# Mutating a minibinder against ribosomal protein bS6

The target is small ribosomal subunit protein bS6 from a Phycisphaeraceae bacterium.

Target sequence: MPEKRTYTYEAMFLIGQAAAADLAGVIEHIKEIMARGHAEIIAMRKWDERRLAYEIKKQKRGLYILCYFKAANTDLPHIERDCNLSEKVLRALILRCDHLTMDEMAAADGREALDTEAKLRAKAMAEAPAPQPEPVPAAADTEDEEA

Starting binder: GGGPADQARAMREIKRLFRRFVRKLKRAADAGDDAEMKRLVRRFLRRAWRRVKRARMKLSVYTRIRFQAARAYVTMPLKPR

Backbone model:
Amino acid sequence: MPEKRTYTYEAMFLIGQAAAADLAGVIEHIKEIMARGHAEIIAMRKWDERRLAYEIKKQKRGLYILCYFKAANTDLPHIERDCNLSEKVLRALILRCDHLTMDEMAAADGREALDTEAKLRAKAMAEAPAPQPEPVPAAADTEDEEA
Amino acid sequence: GGGPADQARAMREIKRLFRRFVRKLKRAADAGDDAEMKRLVRRFLRRAWRRVKRARMKLSVYTRIRFQAARAYVTMPLKPR
Repeated sequence: MPEKRTYTYEAMFLIGQAAAADLAGVIEHIKEIMARGHAEIIAMRKWDERRLAYEIKKQKRGLYILCYFKAANTDLPHIERDCNLSEKVLRALILRCDHLTMDEMAAADGREALDTEAKLRAKAMAEAPAPQPEPVPAAADTEDEEA
Repeated sequence: GGGPADQARAMREIKRLFRRFVRKLKRAADAGDDAEMKRLVRRFLRRAWRRVKRARMKLSVYTRIRFQAARAYVTMPLKPR
């Protein structure tokens, strides 16, 4: 039997644009996966949102969510299985995060900003007019911010 | 060592390792071999980490490298096995 040990992990979630329209639901779904795996979320934030190199389930854009979490190694397969079975999570990669301290991982937290963005997306959906001709791309059309 | 020349050399080596990693990742994805894809990610990151440490590069550089590797994995078309 593998020895049960607690580690810290880094997850990158790829969320399709259809599911990302309900960002609050995505955030809750990830929290549910973590809770079922008895994981403690250290940080969760939007990492990036951009065009996919290919369509995944008819979706052309993806939302990348970074999550740092603490969990037992024996619970990790359950978390991975739930990610694989999810209709909201298109792909996921979970890696050991041994290179950062707890403080460094916590400093990456963006759950309040995610909640704010979720409210903005919900408001934008409620106020959106009927579909219009696609506008000329603006310089800020990509959400790729550099540090 | 950790001077600018050492860091530039380390970055060139990491970029070369990353290009090779992406090619192997595509082959594993074409074969539907998700386990191999994950192994390739971990191997690349181990090699990149060694270079970052040896050249005394900022931790933020390694964090960005990890995100690029993870993005390559999650967006790679994986054939059914």

All structures and binding effects here are computed, and none has been tested by experiment.

## Leu59Asn and Met76Glu

Q: Binder Leu59, in helix 3, packs against target Leu100, while loop residue Met76 hydrogen-bonds through its backbone to target Arg91. What happens when both become polar?

A: The modelled interaction gets stronger, and this mutant becomes the reference. Asn59 hydrogen-bonds to the target's His99 backbone, while Glu76 only grazes target Tyr54. The new bond may anchor helix 3, though neither mutation is tested alone.

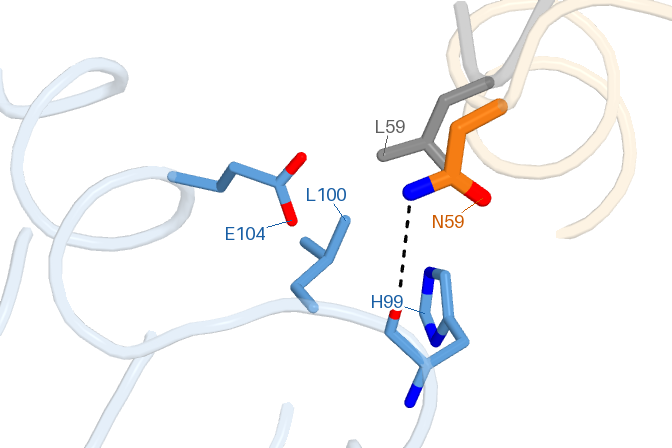
Leu59Asn near target His99, Leu100 and Glu104, with the old side chain gray, the new one orange and target residues blue. Each close-up shows one of several predicted models, with close polar atoms joined by dashes; the discussion ignores those that don't recur across predictions.

## Tyr73Gln and Leu78Ser

Q: Tyr73, in helix 3, contacts target Arg91 and Leu93, and loop residue Leu78 touches target Ile56, Leu90 and Arg91. Can smaller, polar residues serve?

A: Predicted binding is much weaker. The binder shifts, Gln73 makes a backbone hydrogen bond to target Tyr54, and Ser78 finds no steady partner. Lost hydrophobic packing is a likely cause.

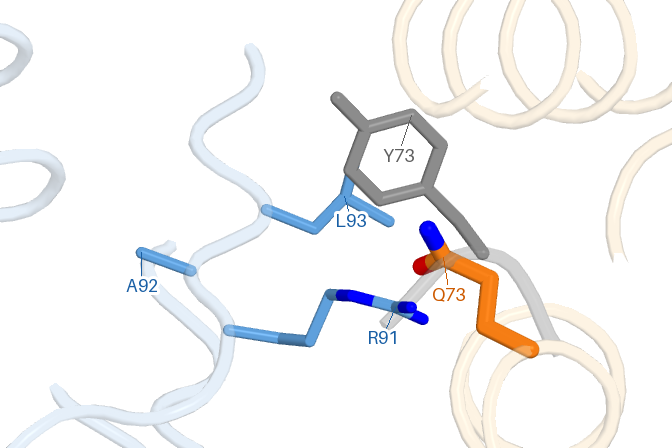
Tyr73Gln with target Arg91, Ala92 and Leu93.

## Arg66Lys and Thr75Ser

Q: In helix 3, Arg66 pairs with target Glu10 and contacts Arg96 and His99, while Thr75 hydrogen-bonds to target Tyr54 and Tyr64. How do conservative replacements fare?

A: They are predicted to destabilize the complex greatly. Lys66 keeps the salt bridge and the bond to the target's Arg96 backbone, while Ser75 bonds only to Tyr64. These modest changes do not explain so large a drop.

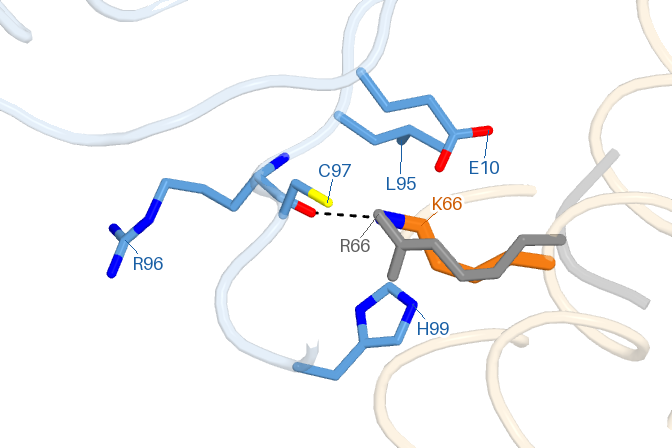
Arg66Lys beside target Glu10, Arg96 and His99.

## Met37Trp and Tyr62Gln

Q: Met37, in helix 2, brushes target Arg91, and Tyr62, in helix 3, rests on target His99. What if the first gains a ring and the second loses one?

A: This mutant is expected to be a far weaker binder. Trp37 reaches target Leu93 and Gln62 still meets His99, but the binder moves, perhaps to accommodate the bulky tryptophan.

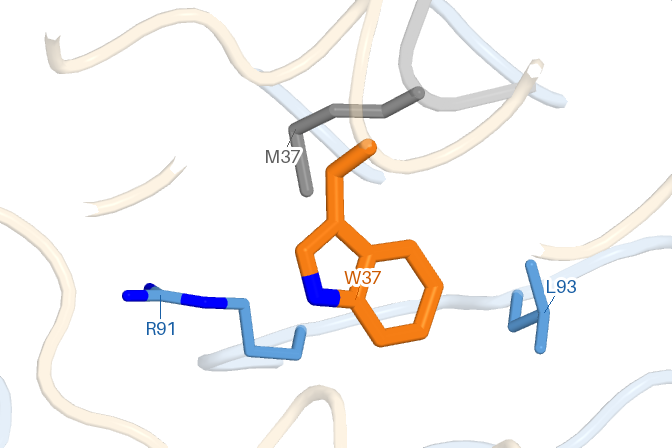
Met37Trp near target Arg91 and Leu93.

## Gln68Val and Thr75Ala

Q: Gln68, in helix 3, lightly touches target Trp47, and Thr75 bonds to target Tyr54 and Tyr64. What follows when both become nonpolar?

A: The modelled interaction gets weaker. Val68 has no lasting contact, and Ala75 merely skims target Ile56 and Tyr64. Losing the hydroxyl that bonds to Tyr64 plausibly contributes.

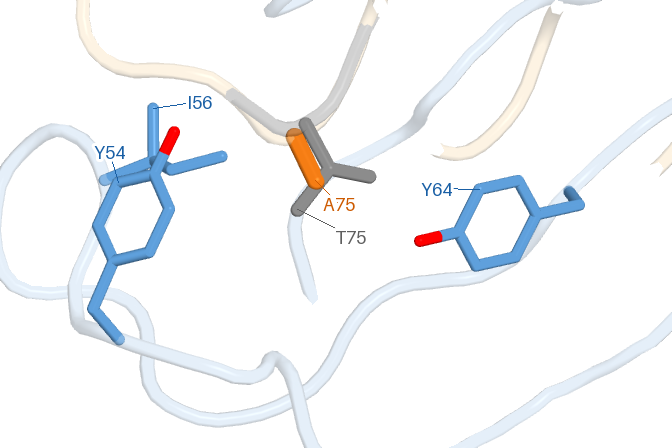
Thr75Ala with target Tyr54, Ile56 and Tyr64.

## Met37Glu and Tyr62Leu

Q: Met37 sits at the edge of target Arg91, and Tyr62 lies against target His99. What do an acid and a leucine do here?

A: Predicted binding weakens sharply, although Glu37 forms a salt bridge with Arg91 and Leu62 still touches His99. Elsewhere, binder Trp49 leaves His99 and Thr75 loses its bond to target Tyr64, which may outweigh the new charge pair.

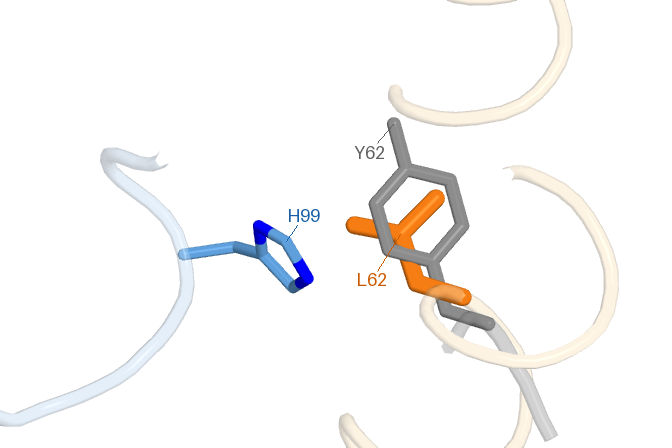
Tyr62Leu beside target His99.

## Phe67His and Thr75Ser

Q: Phe67, in helix 3, packs against target Glu10, Met12, Trp47 and Leu66. What happens with a polar ring here, plus serine in place of Thr75, which bonds to target Tyr54 and Tyr64?

A: The pair is predicted to stabilize the complex and becomes the reference. His67 hydrogen-bonds to target Trp47 and Tyr68 while still packing on Trp47 and Leu66, and Ser75 keeps the Tyr64 bond. Histidine probably suits a patch that offers both greasy surface and polar partners. Ser75 also appeared in the much weaker Arg66Lys mutant, which casts suspicion on that lysine.

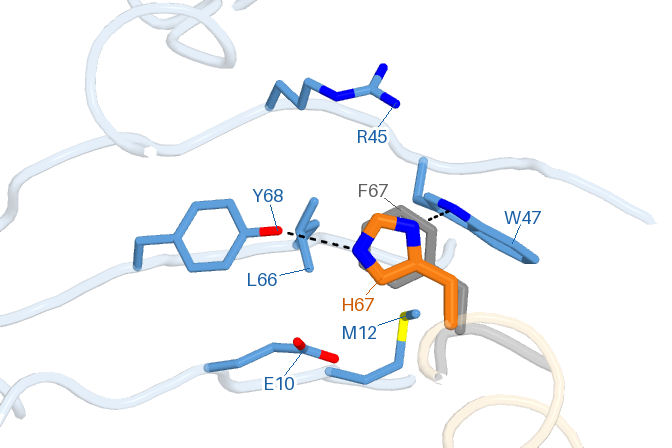
Phe67His among target Met12, Trp47, Leu66 and Tyr68.

## Tyr62Phe and Glu76Asp

Q: Tyr62 packs on target His99, and Glu76 grazes target Tyr54 and Arg91. Does trimming each matter?

A: Predicted binding is weaker. Phe62 stays on His99 and Asp76 still brushes Tyr54, so the contacts offer little explanation.

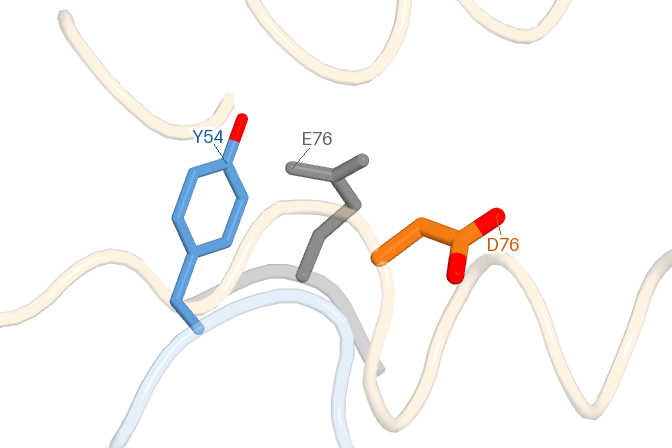
Glu76Asp near target Tyr54.

## Ala10Asp and His67Ala

Q: Ala10, in helix 1, has no steady target contact, whereas His67 bonds to target Trp47 and Tyr68. What is the effect of mutating both?

A: The mutant is expected to be a weaker binder. Asp10 makes no regular contact, and Ala67 retains only packing on Trp47. The missing hydrogen bonds may matter, though the aspartate could also unsettle its helix.

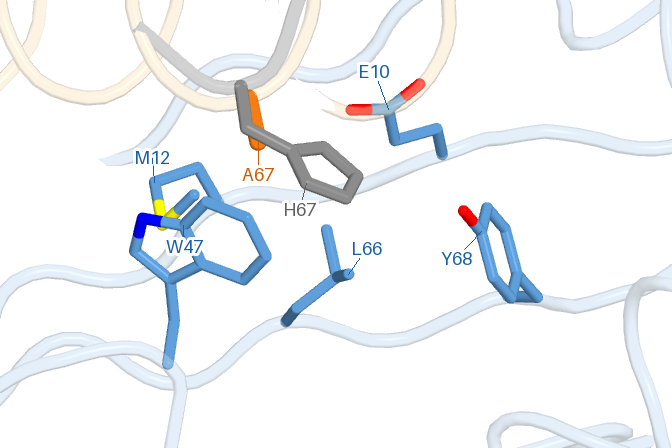
His67Ala with target Trp47, Leu66 and Tyr68.

## His67Ala and Arg71Met

Q: Arg71, in helix 3, packs on target Trp47 and Tyr64, close to the like charge of Arg50. What if it becomes methionine while His67 gives up its hydrogen-bonding ring?

A: Predicted binding is about unchanged, so the reference stays. Ala67 touches only Trp47, but Met71 spreads over target Met12, Trp47, Asp48, Arg50 and Tyr64. Broader packing without charge repulsion may offset the loss of histidine.

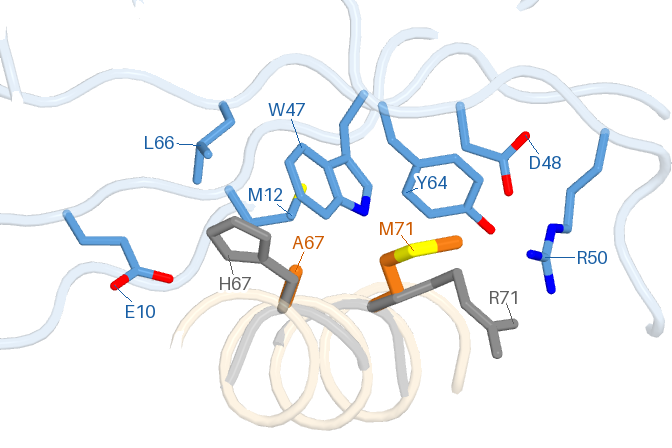
Arg71Met and His67Ala around target Met12, Trp47, Arg50 and Tyr64.

## Tyr62Trp and Glu76Met

Q: Tyr62 contacts target His99, and Glu76 hardly reaches target Tyr54 and Arg91. How do a larger ring and the original methionine fare?

A: The modelled interaction gets stronger, making this mutant the reference. Trp62 packs on His99, while Met76 lies against Tyr54 and regains its backbone bond to Arg91. Either larger nonpolar surface could help. The result also hints that Asn59, rather than Glu76, drove the first gain.

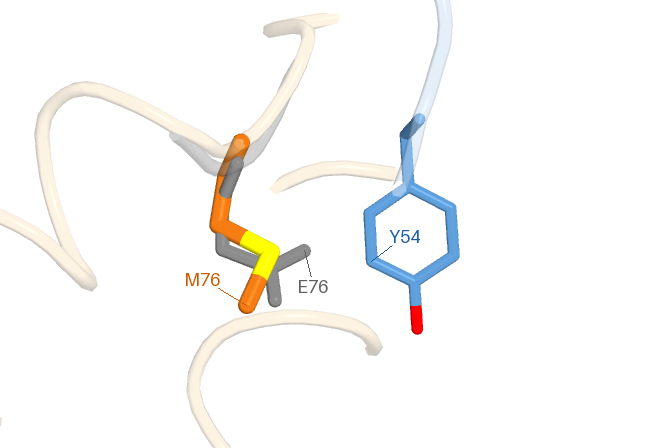
Glu76Met beside target Tyr54.

## Ala70Pro and Tyr73Phe

Q: Ala70, within helix 3, sits on target Met12. Tyr73 hydrogen-bonds to target Arg91 and packs on it and Leu93. What do proline and phenylalanine bring?

A: They are predicted to destabilize the complex severely. Pro70 touches Met12 and Leu93, and Phe73 keeps its packing, bonding to Arg91 through the backbone. However, binder Asn59 and Thr63 lose their bonds to target His99, suggesting that proline distorts the helix.

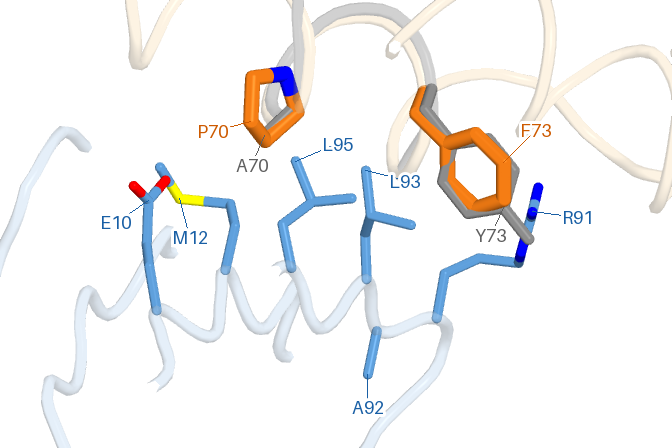
Tyr73Phe and Ala70Pro near target Met12, Arg91 and Leu93.

## Gln68Leu and Tyr73His

Q: Gln68 now packs on target Trp47, and Tyr73 engages target Arg91 and Leu93. How do leucine and histidine compare?

A: The modelled interaction holds roughly steady, and the reference is kept. Leu68 stays on Trp47, while His73 bonds to Arg91 and packs on Leu93. Each seems to cover its predecessor's main role.

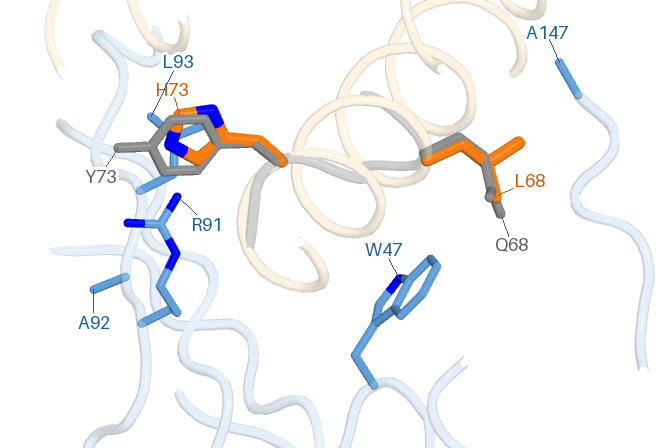
Tyr73His and Gln68Leu with target Trp47, Arg91 and Leu93.

## Asp34Glu and Val41Met

Q: In helix 2, Asp34 forms a salt bridge with target Arg91, and Val41 touches target Leu93. What does lengthening both do?

A: It makes little difference to predicted binding, and neither mutation is adopted. Glu34 and Met41 keep the same partners, probably because their chemistry is preserved, although binder Tyr73 lets go of Arg91.

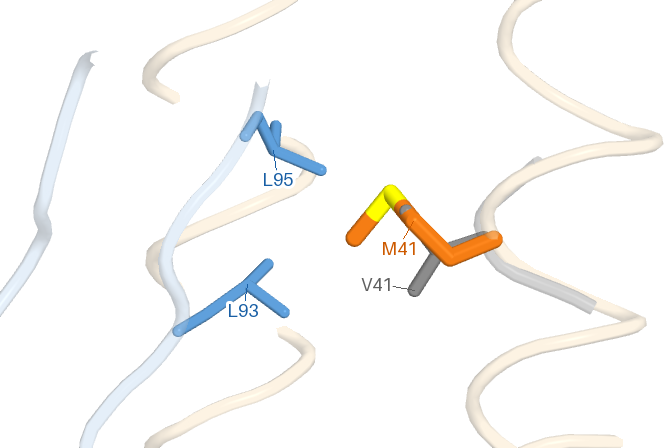
Val41Met near target Leu93 and Leu95.

## Trp62Leu and Arg71Phe

Q: Trp62 lies on target His99, and Arg71 on target Trp47 and Tyr64, near Arg50. What if the first turns aliphatic and the second aromatic?

A: The mutant is expected to bind about as well as the reference, which stays. Leu62 keeps the His99 contact, and Phe71 packs on Trp47, Arg50 and Tyr64. Both may be tolerated, or relief of charge repulsion may balance a loss at 62.

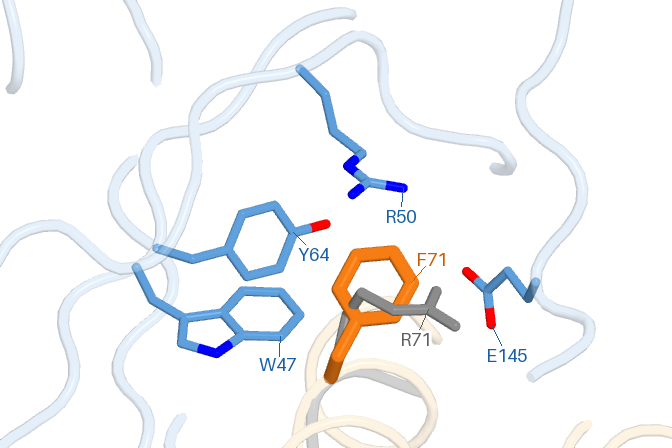
Arg71Phe among target Trp47, Arg50 and Tyr64.

## Ala70Gly and Leu78Ile

Q: Ala70 rests on target Met12, while Leu78 now only brushes target Arg91. How much do these small changes matter?

A: Predicted binding is far weaker. Gly70 scarcely reaches target Met12 and Leu93, and Ile78 remains marginal. Glycine probably leaves a gap and loosens the helix, as binder Val74 also loses Met12.

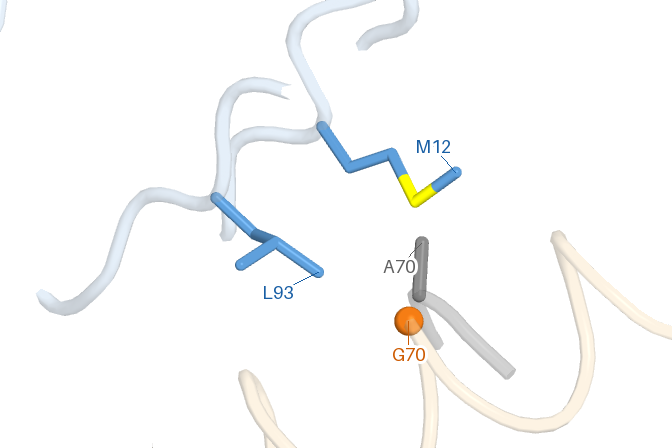
Ala70Gly beside target Met12 and Leu93.

## Ala70Pro and Tyr73His

Q: What happens when proline replaces Ala70, over target Met12, and histidine replaces Tyr73, against target Arg91 and Leu93?

A: The modelled interaction gets much weaker. Pro70 meets Met12 and Leu93, and His73 keeps Leu93 with a backbone bond to Arg91, but the bonds to target His99 vanish again. Since His73 was tolerated earlier, proline is the likely cause.

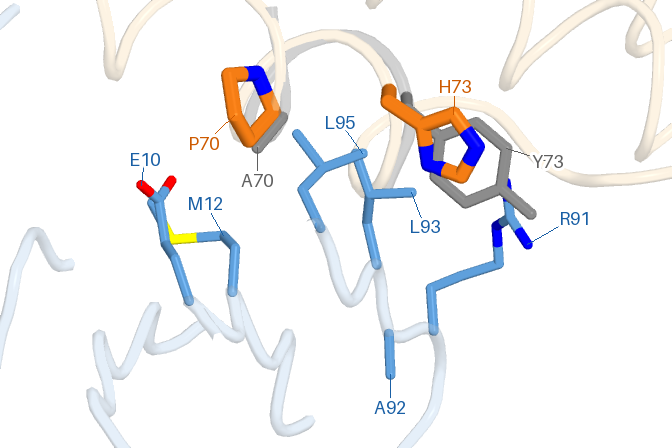
Tyr73His and Ala70Pro with target Met12, Arg91 and Leu93.

## Ala70Val and Arg71Gly

Q: Ala70 contacts target Met12, and Arg71 contacts target Trp47 and Tyr64. What if one grows and the other loses its side chain?

A: The mutations are predicted to destabilize the complex markedly. The binder repositions, leaving Val70 grazing target Glu10, Leu93 and Leu95, and Gly71 without a steady partner. Crowding at 70 and lost packing at 71 may both contribute.

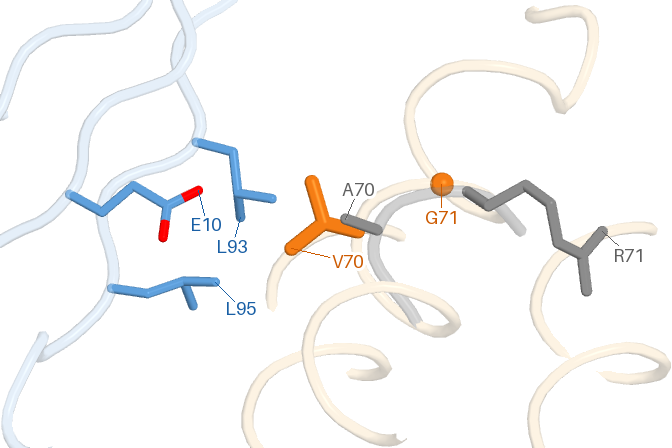
Arg71Gly and Ala70Val near target Glu10, Leu93 and Leu95, with the old binder laid onto the new pose.

## Val41Pro and Ala70Val

Q: Val41 packs on target Leu93, and Ala70 on target Met12. How do proline and valine fare in these helices?

A: A far weaker binder is expected. Pro41 keeps Leu93 and Val70 touches Met12 and Leu93, but binder Asp34 loses its salt bridge and His67 its bond to target Trp47. Proline may bend helix 2, while valine may hold helix 3 out of place.

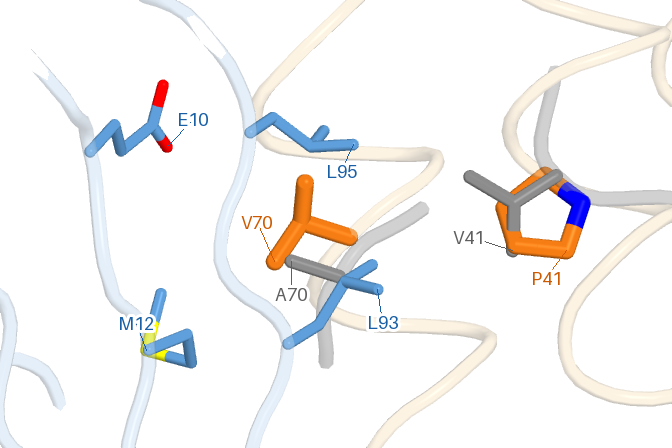
Ala70Val and Val41Pro with target Met12, Leu93 and Leu95.

## The final reference

The best design is the Tyr62Trp and Glu76Met mutant, with predicted binding much stronger than the start's. Overall it carries Leu59Asn, Tyr62Trp, Phe67His and Thr75Ser, with Met76 restored.

Final binder: GGGPADQARAMREIKRLFRRFVRKLKRAADAGDDAEMKRLVRRFLRRAWRRVKRARMKNSVWTRIRHQAARAYVSMPLKPR

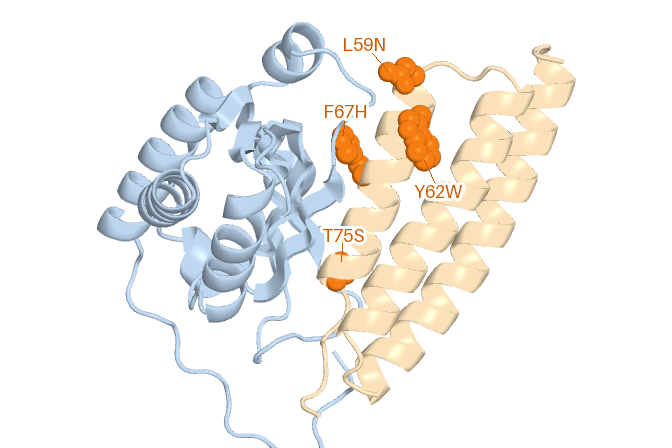
The final complex, with the target pale blue, the binder pale orange and side chains that differ from the start as orange spheres.

## What this target wants

The predictions favor an intact helix 3 lying across the target's strands, with binder Ala70 on target Met12 and hydrophobic Val74 among target Met12, Leu14, Tyr64 and Leu93. Toward one end, they favor Asn59, Thr63 and a sizeable hydrophobic residue at 62 around target His99, plus Arg66 paired with target Glu10. In the middle, hydrogen-bonding His67 and a large side chain at 71 suit target Trp47.

Toward the other end, the models favor tyrosine or histidine at 73 and an acid at 34 for target Arg91, a hydroxyl at 75 for target Tyr64, and Met76 against target Tyr54.

They disfavor proline or glycine within the contacting helices, and every replacement tried for Ala70 or Met37, as well as Lys66. Because the mutations all came in pairs, these single-position preferences remain inferences.